Researcher: How does a binder hold on to a helix crowded with positive charges, with only a small hydrophobic patch among them? That is the problem posed by this site on a ParB-like nuclease family protein from Solirubrobacter.

The target sequence is: MFPTGNTHMDAQRAFDKASRAQRRSAIVNRLRRQCAECLRLQVHDTTFRAVRHASGVKEIPLEEISATVEPARARQFDADFRPSGKRTRARWERLWVAEQRGEVIPPISVVRTHAGYAVIDGHHRVSVAKSRGAITIDAVVSAA

The starting minibinder, 72 residues long, is: NAISPDEYHRKVREGTLTRQERIDNLREILKDTQELIDVLKEGGDDEEDRRDLREYQAFYRRSKAEYDRLTA

The two are predicted to dock like this:
Amino acid sequence: MFPTGNTHMDAQRAFDKASRAQRRSAIVNRLRRQCAECLRLQVHDTTFRAVRHASGVKEIPLEEISATVEPARARQFDADFRPSGKRTRARWERLWVAEQRGEVIPPISVVRTHAGYAVIDGHHRVSVAKSRGAITIDAVVSAA
Amino acid sequence: NAISPDEYHRKVREGTLTRQERIDNLREILKDTQELIDVLKEGGDDEEDRRDLREYQAFYRRSKAEYDRLTA
């Protein structure tokens, strides 16, 4: 969304977008309870294992991160990156504490997809950031 | 009408889910998905809302086809 140069209109648009996001989240949570498997974290094609990229670190919206290139992670997290099993607990808690202490957290690694971003590395960091209500996260973005 | 999500998923795992229980679950899924589609349409040309709209409309069509098959 681009600013219009009219501060009052920009504020109205920002409120409408935030209100829609809140309503959207409530409905998605109901759908998740009704059909957990249909909202499961998607696995993106594994051809994206190339790591060297032209871009540096950029800040990306967490809500656009909805998939993984790693099949094992799709079993550990749902589509909102909520942890779905106890195997991730120790690492998740350590990262949560690190975030609360203000420690430097390395950028995640993602690949751009038609639907947003798929995580190459940093699944726990995404999960923790979402749980604390963050809107963005630092990432190295690979070209598809 | 629908059983709890926990009980629904248990019955799926055990293979004891009835046709009517599946129909009831799909009815709720369709209702909630339509509500979500309506919210996303309020965003007009917002790119994030349009992207999600396409995905949830496809999900709705799949869910509706299954519902119609079970209730035919």
């Amino acid at each position: 969304m681009f600013p219009t140069g009219n501060t009052h209109m920009d504020a109205q648009r920002a409120f409408d977008k935030a209100s829609r996001a809140q309503r959207r989240s409530a409905i998605v949570n109901r759908l998740r309870r009704q059909c957990a498997e249909c909202l499961r974290l998607q696995v993106h094609d594994t051809t994206f294992r190339a790591v060297r990229h032209a871009s540096g670190v950029k800040e990306i919206p967490l809500e656009e991160i909805s998939a993984t290139v790693e099949p094992a992670r799709a079993r550990q997290f749902d589509a909102d990156f909520r942890p779905s099993g106890k195997r991730t607990r120790a690492r998740w808690e350590r990262l949560w504490v690190a975030e609360q202490r203000g420690e430097v957290i390395p950028p995640i690694s993602v690949v751009r997809t038609h639907a947003g971003y798929a995580v190459i590395d940093g699944h726990h960091r995404v999960s923790v950031a979402k749980s604390r209500g963050a809107i963005t996260i630092d990432a190295v973005v690979s070209a598809a | 009408n629908a059983i709890s999500p926990d009980e629904y998923h248990r019955k799926v795992r055990e293979g004891t889910l009835t046709r009517q229980e599946r129909i009831d679950n799909l009815r709720e899924i369709l209702k909630d998905t339509q509500e979500l589609i309506d919210v996303l349409k309020e965003g007009g040309d917002d790119e994030e809302d349009r992207r999600d709209l396409r995905e949830y409309q496809a999900f709705y069509r799949r869910s509706k086809a299954e519902y119609d098959r079970l209730t035919a």

Modeller: The structures, like each verdict on whether binding grows, fades or holds, are computed rather than measured. At the start, acidic binder residues pair with the target's K17, R20, R23, R24 and R30, while the binder's L36 and V39 lie against the same helix.

Researcher: What does G43F do in the binder's second helix?

Modeller: G43 only grazes the target's R20. Predicted affinity falls with phenylalanine, and the variant has no reliable docked position. There may be too little room for a ring here.

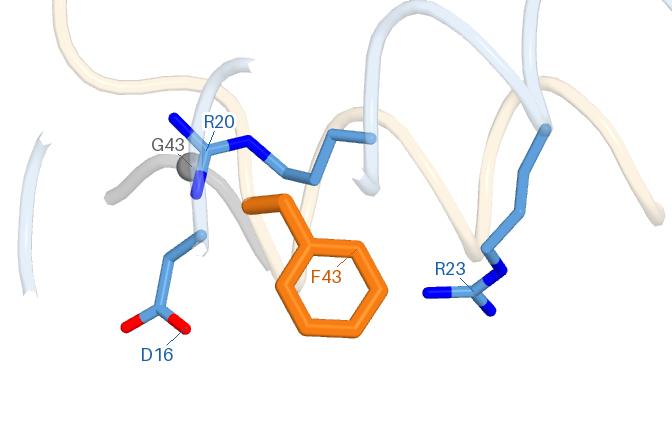
G43F overlaid on the parent's pose near target D16, R20 and R23, with the old side chain gray, the new one orange and target residues blue. Each close-up shows one of several predicted models, with close polar atoms joined by dashes; some don't hold up in repeat predictions, and the text doesn't count them.

Researcher: What about P5W with E28Q?

Modeller: P5, in the first helix, rests on the target's R33, and E28, in the second, brushes its Q34. The variant scores below the parent sequence. No trustworthy complex emerges, and neither mutation can be singled out.

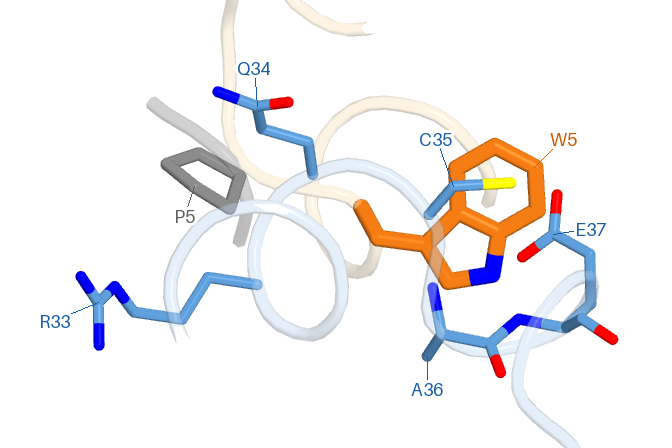
P5W overlaid on the parent's pose, beside target R33, Q34 and C35.

Researcher: And H9A together with V39E?

Modeller: H9, in the first helix, hydrogen-bonds to the backbone of target R33, while V39, in the second, lies against target R20 and R23. The modelled interaction gets much weaker, and the binder's placement is uncertain. Losing the hydrogen bond, the valine packing or both could be responsible.

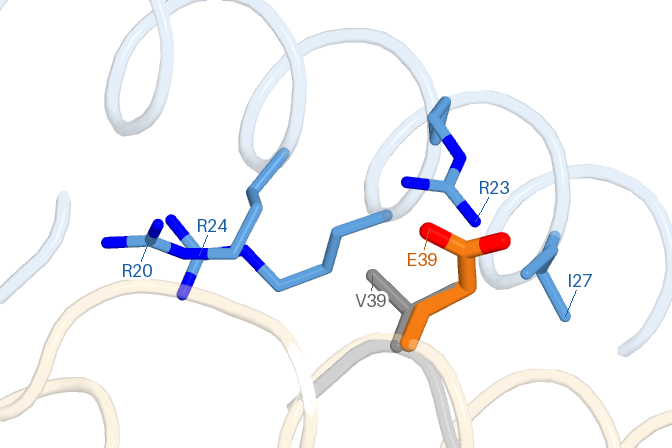
V39E superimposed on the parent's pose, with target R20, R23, R24 and I27.

Researcher: Suppose that position stays hydrophobic, with V39L.

Modeller: Replacing the valine against target R20 and R23 is expected to hurt. The variant finds no dependable pose, so it is only a guess that the longer side chain fits poorly.

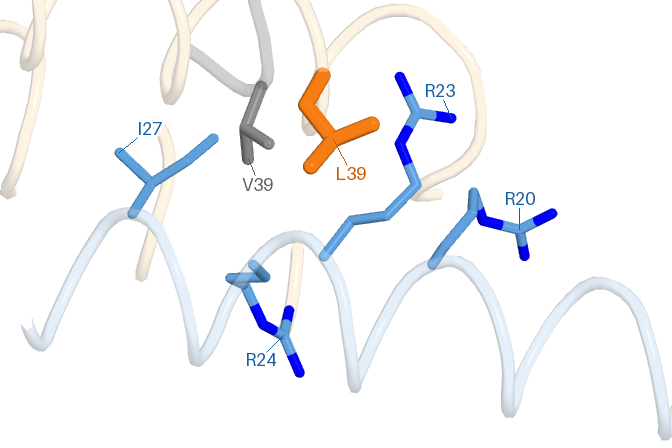
V39L with target R20, R23, R24 and I27.

Researcher: How does F59W fare in the third helix?

Modeller: F59 touches the target's C38. Predicted affinity falls. Tryptophan may be too bulky, but the complex is too uncertain to show its contacts.

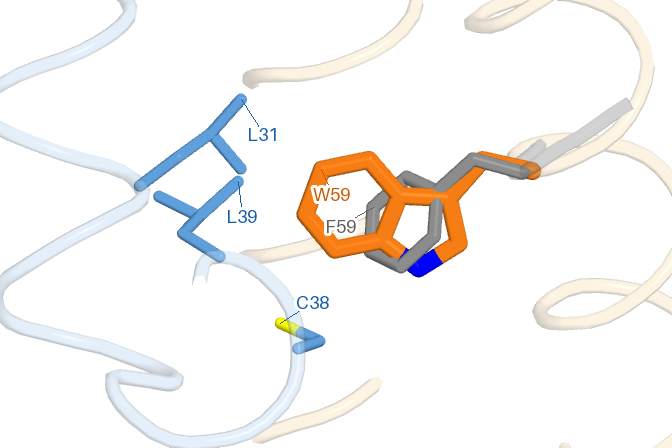
F59W placed on the parent's pose, near target L31, C38 and L39.

Researcher: What happens with K31S?

Modeller: The binder's K31, in the second helix, has no lasting contact with the target. The variant scores level with the parent sequence, probably because serine makes none either. The starting design remains the parent.

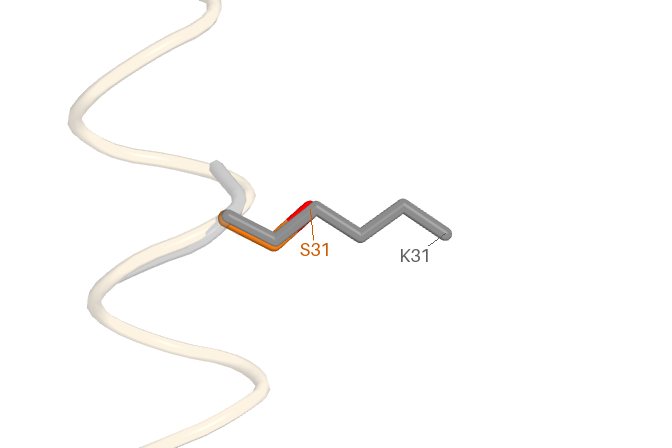
K31S, with the old binder laid onto the new pose and no target residue close enough to draw.

Researcher: What about E14R with D32L?

Modeller: E14, in the first helix, has no steady partner. D32, in the second, forms a salt bridge with target R30, touches L31 and hydrogen-bonds to Q34. The modelled interaction gets stronger, and both mutations enter the parent sequence.

L32 now rests against target R30 and L31, while R14 stays out of contact. Nearby, binder E35 loses target I27 and binder V39 loses target R20. Leucine plausibly suits the nonpolar surface of L31 and the arginine's stem, though its effect cannot be separated from that of E14R.

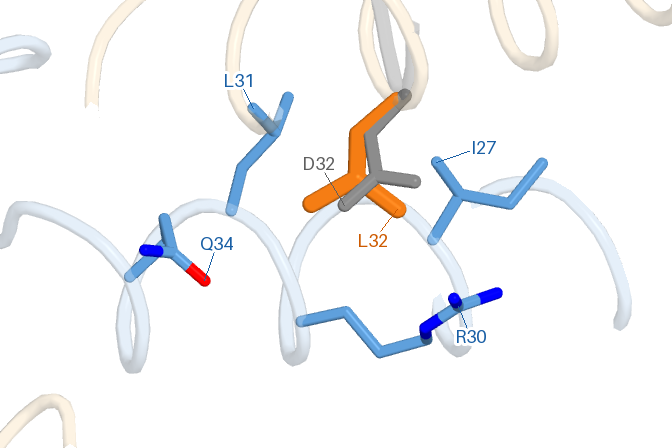
D32L near target I27, R30, L31 and Q34, with the old binder laid onto the new pose.

Researcher: On that parent, what do Y8R and E55V do?

Modeller: Y8, in the first helix, skims target Q34. E55, in the third, touches target D80, putting like charges together. Predicted affinity hardly moves, so neither is kept. R8 hydrogen-bonds to the backbone of target R33 and Q34, and V55 touches D80 without the repulsion. Packing lost at binder P5 and H9 may offset those gains.

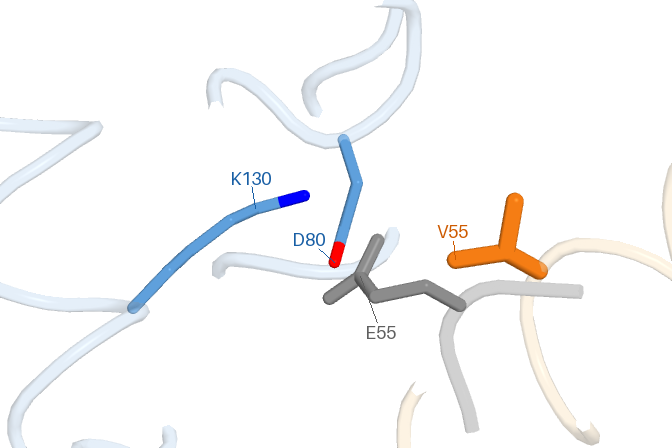
E55V with target D80 and K130.

Researcher: And E55V paired with V39L?

Modeller: In this parent, V39 touches target R23, and E55 still sits by target D80. The variant scores about the same and is set aside. L39 reaches both R23 and R24, and binder Y56 gains the target's L39, while binder H9 loses target C35. Either this pose tolerates leucine or E55V compensates for it.

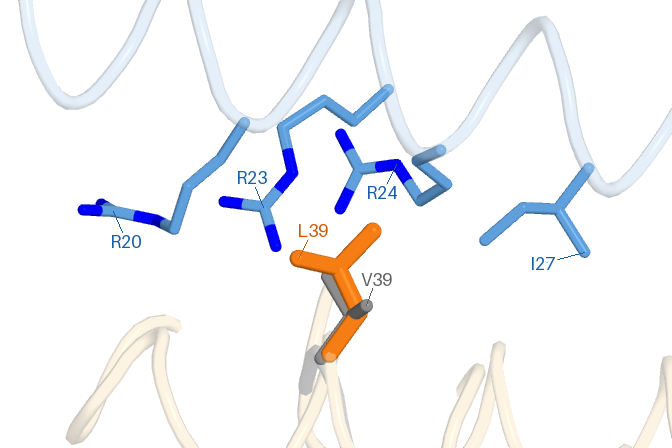
V39L beside target R20, R23, R24 and I27.

Researcher: What comes of L36F with R61T?

Modeller: L36, in the second helix, nestles against target R24, I27 and V28. R61, in the third, pairs with target E63. The modelled interaction gets weaker. F36 keeps the same neighbours, but T61 loses the salt bridge, and binder D46 parts from target K17. The lost charge pairs may matter as much as the ring's bulk.

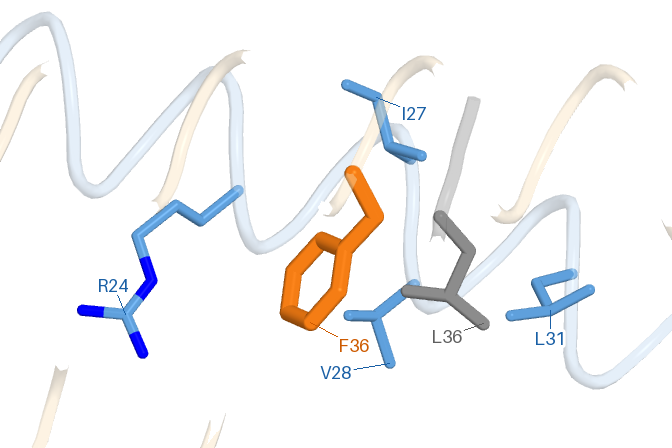
L36F among target R24, I27, V28 and L31.

Researcher: What does S63Y do?

Modeller: S63, in the binder's third helix, makes no consistent target contact. Predicted affinity rises sharply, and S63Y joins the parent sequence.

The tyrosine has no steady contact either, but the pose shifts. Binder S4 gains target R32, P5 moves from target R33 and Q34 onto L31, and E28 forms a salt bridge with target R33, whose backbone loses its bond to binder H9. Tyrosine might alter how the binder's helices settle together, but its own contacts do not explain the gain.

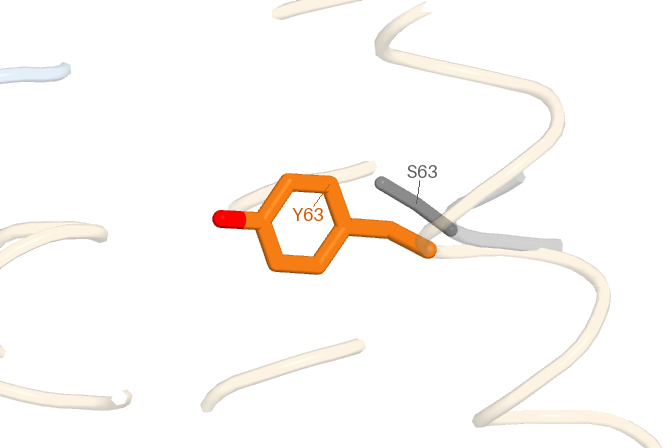
S63Y, with the old binder laid onto the new pose and no target residue near enough to show.

Researcher: How does G43F behave in this parent?

Modeller: G43 again just brushes target R20. The variant scores far below the parent sequence. F43 lies against target D16 and R20, and its backbone hydrogen-bonds to R20, yet the salt bridge from binder D46 to target K17 disappears. Accommodating the ring probably disturbs the adjoining loop.

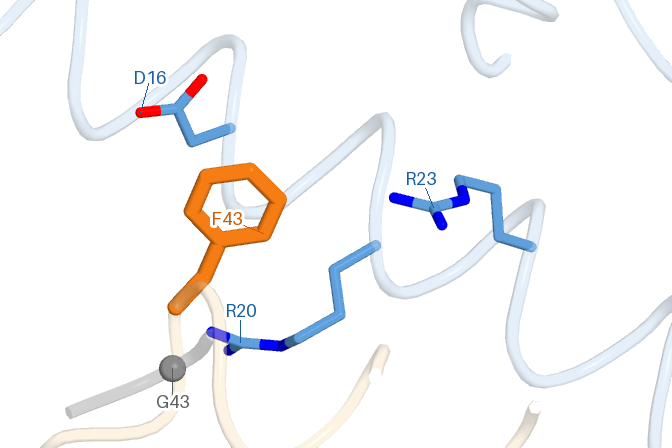
G43F with target D16, R20 and R23.

Researcher: And V12A, in the first helix?

Modeller: V12 has no regular partner on the target. The modelled interaction is essentially unchanged, and valine stays. Alanine is also out of contact, which likely explains the indifference.

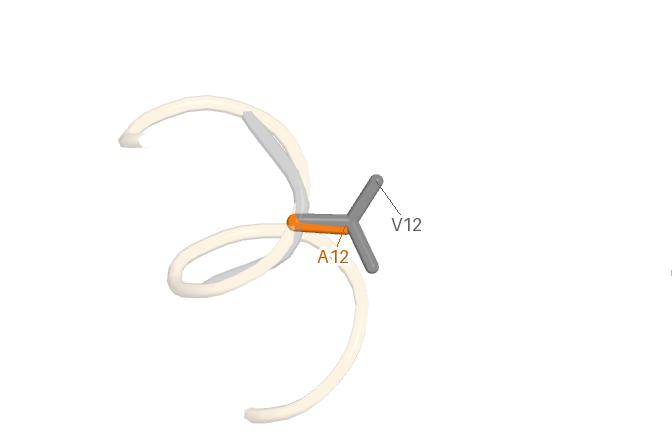
V12A, with no target residue within drawing range.

Researcher: What if G43F comes with E55V?

Modeller: G43 grazes target R20, while E55 no longer has a steady contact in this pose. Predicted affinity falls steeply, with no convincing docked arrangement. Phenylalanine is the likely cause, since it does similar damage alone.

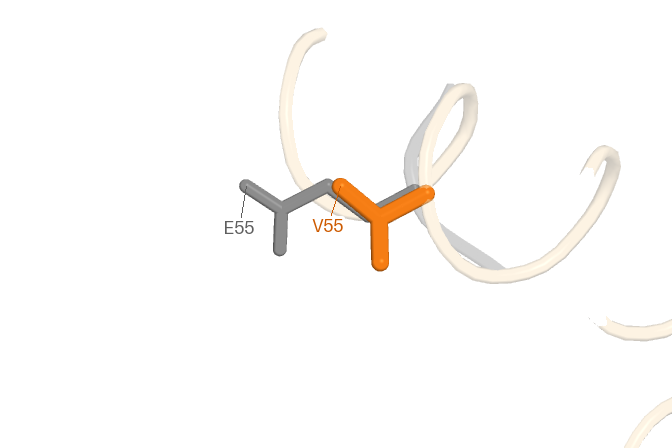
E55V overlaid on the parent's pose, with no target residue close enough to draw.

Researcher: What about V39L by itself on this parent?

Modeller: V39 now sits against both R20 and R23 of the target. The modelled interaction gets much weaker. Leucine keeps those neighbours and adds R24, and binder L36 gains target I27, so the contacts alone do not explain the drop. Perhaps the compact valine lets the helices meet at a better spacing in this pose.

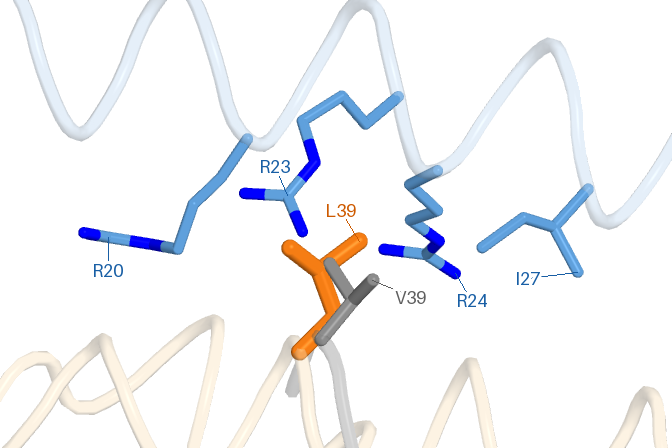
V39L alongside target R20, R23, R24 and I27.

Researcher: How does Q57E fare?

Modeller: Q57, in the third helix, does not consistently touch the target. Predicted affinity holds about steady, and the mutation is not kept. The glutamate finds no partner, suggesting that extra negative charge does little at this position.

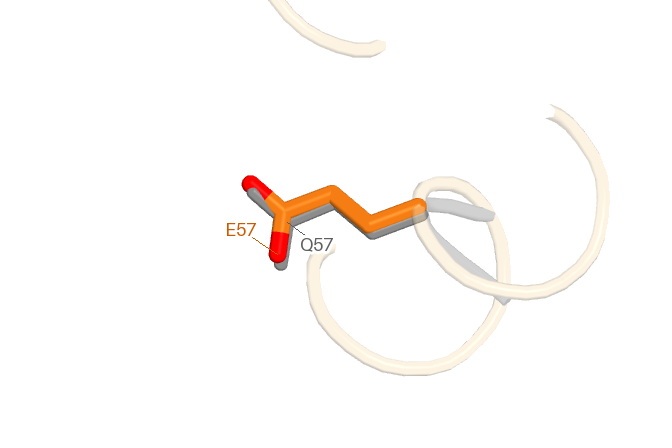
Q57E, with no target residue near enough to appear.

Researcher: And V39L with E55V on the current parent?

Modeller: V39 rests on target R20 and R23, and E55 has no stable partner. The pair is expected to hurt badly, and no reliable pose emerges. That resembles V39L alone. The same pair is neutral before S63Y, possibly because E55V has a repulsion from target D80 to relieve there.

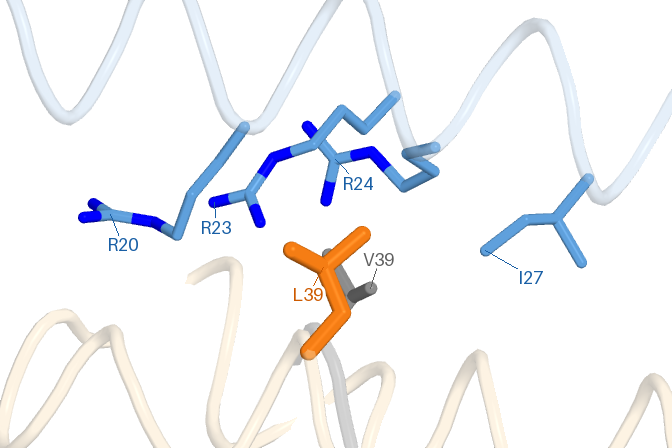
V39L shown with target R20, R23, R24 and I27.

Researcher: What does S4Y do?

Modeller: S4, in the binder's opening loop, touches target R32 and R33. The variant scores far below the parent sequence. Y4 lies against target L31 and R33 and makes a backbone-to-backbone hydrogen bond with L31, but it gives up R32, and binder E28 loses its salt bridge to R33. The ring may displace that arginine.

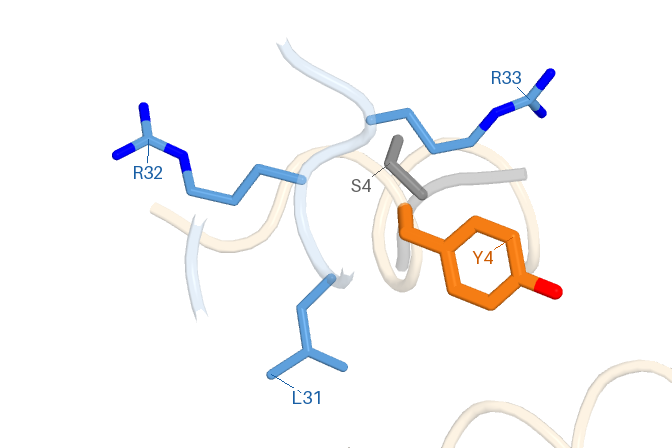
S4Y with target L31, R32 and R33.

Researcher: Which design is best overall?

Modeller: The one carrying E14R, D32L and S63Y. It scores far above the start, and its interface is confidently predicted.

Its sequence is: NAISPDEYHRKVRRGTLTRQERIDNLREILKLTQELIDVLKEGGDDEEDRRDLREYQAFYRRYKAEYDRLTA

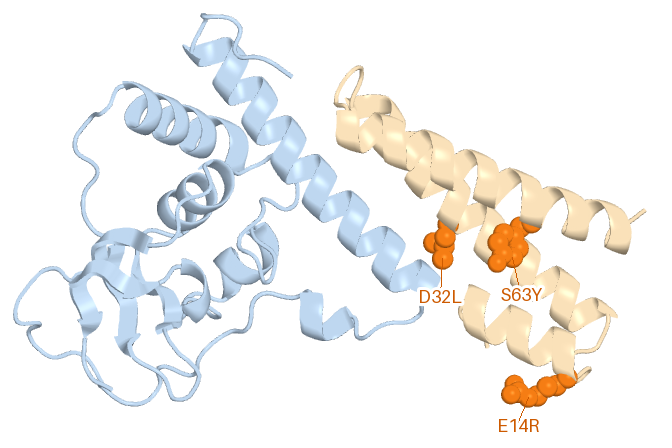
The whole final complex, with the target pale blue, the binder pale orange and the side chains that differ from the start as orange spheres.

Researcher: So what does this target want from a binder?

Modeller: The predictions favor acidic side chains placed to meet specific positive charges. Binder D46 pairs with target K17, D49 with R20 and R24, D52 with R24, E42 with R23, E35 with R30, and E28 with R33. Support for these comes mostly from the modelled structure, since none is mutated alone.

Between the charges, they favor nonpolar packing. Binder P5, I29, L32 and F59 gather around target L31, binder L36 covers R24 and V28, and binder V39 lies against R20 and R23. An arginine offers a hydrocarbon stem as well as a charge, so its neighbour need not be acidic. Tyrosine is also favored at binder position 63, apparently through an indirect effect on the pose.

The predictions disfavor extra bulk at binder S4, V39, G43 and F59, where the original side chains do better than the larger ones tried singly. Added contacts can accompany a steep fall in predicted affinity, sometimes with a salt bridge lost elsewhere, so each mutation is best judged across the whole interface and in the parent sequence that will carry it.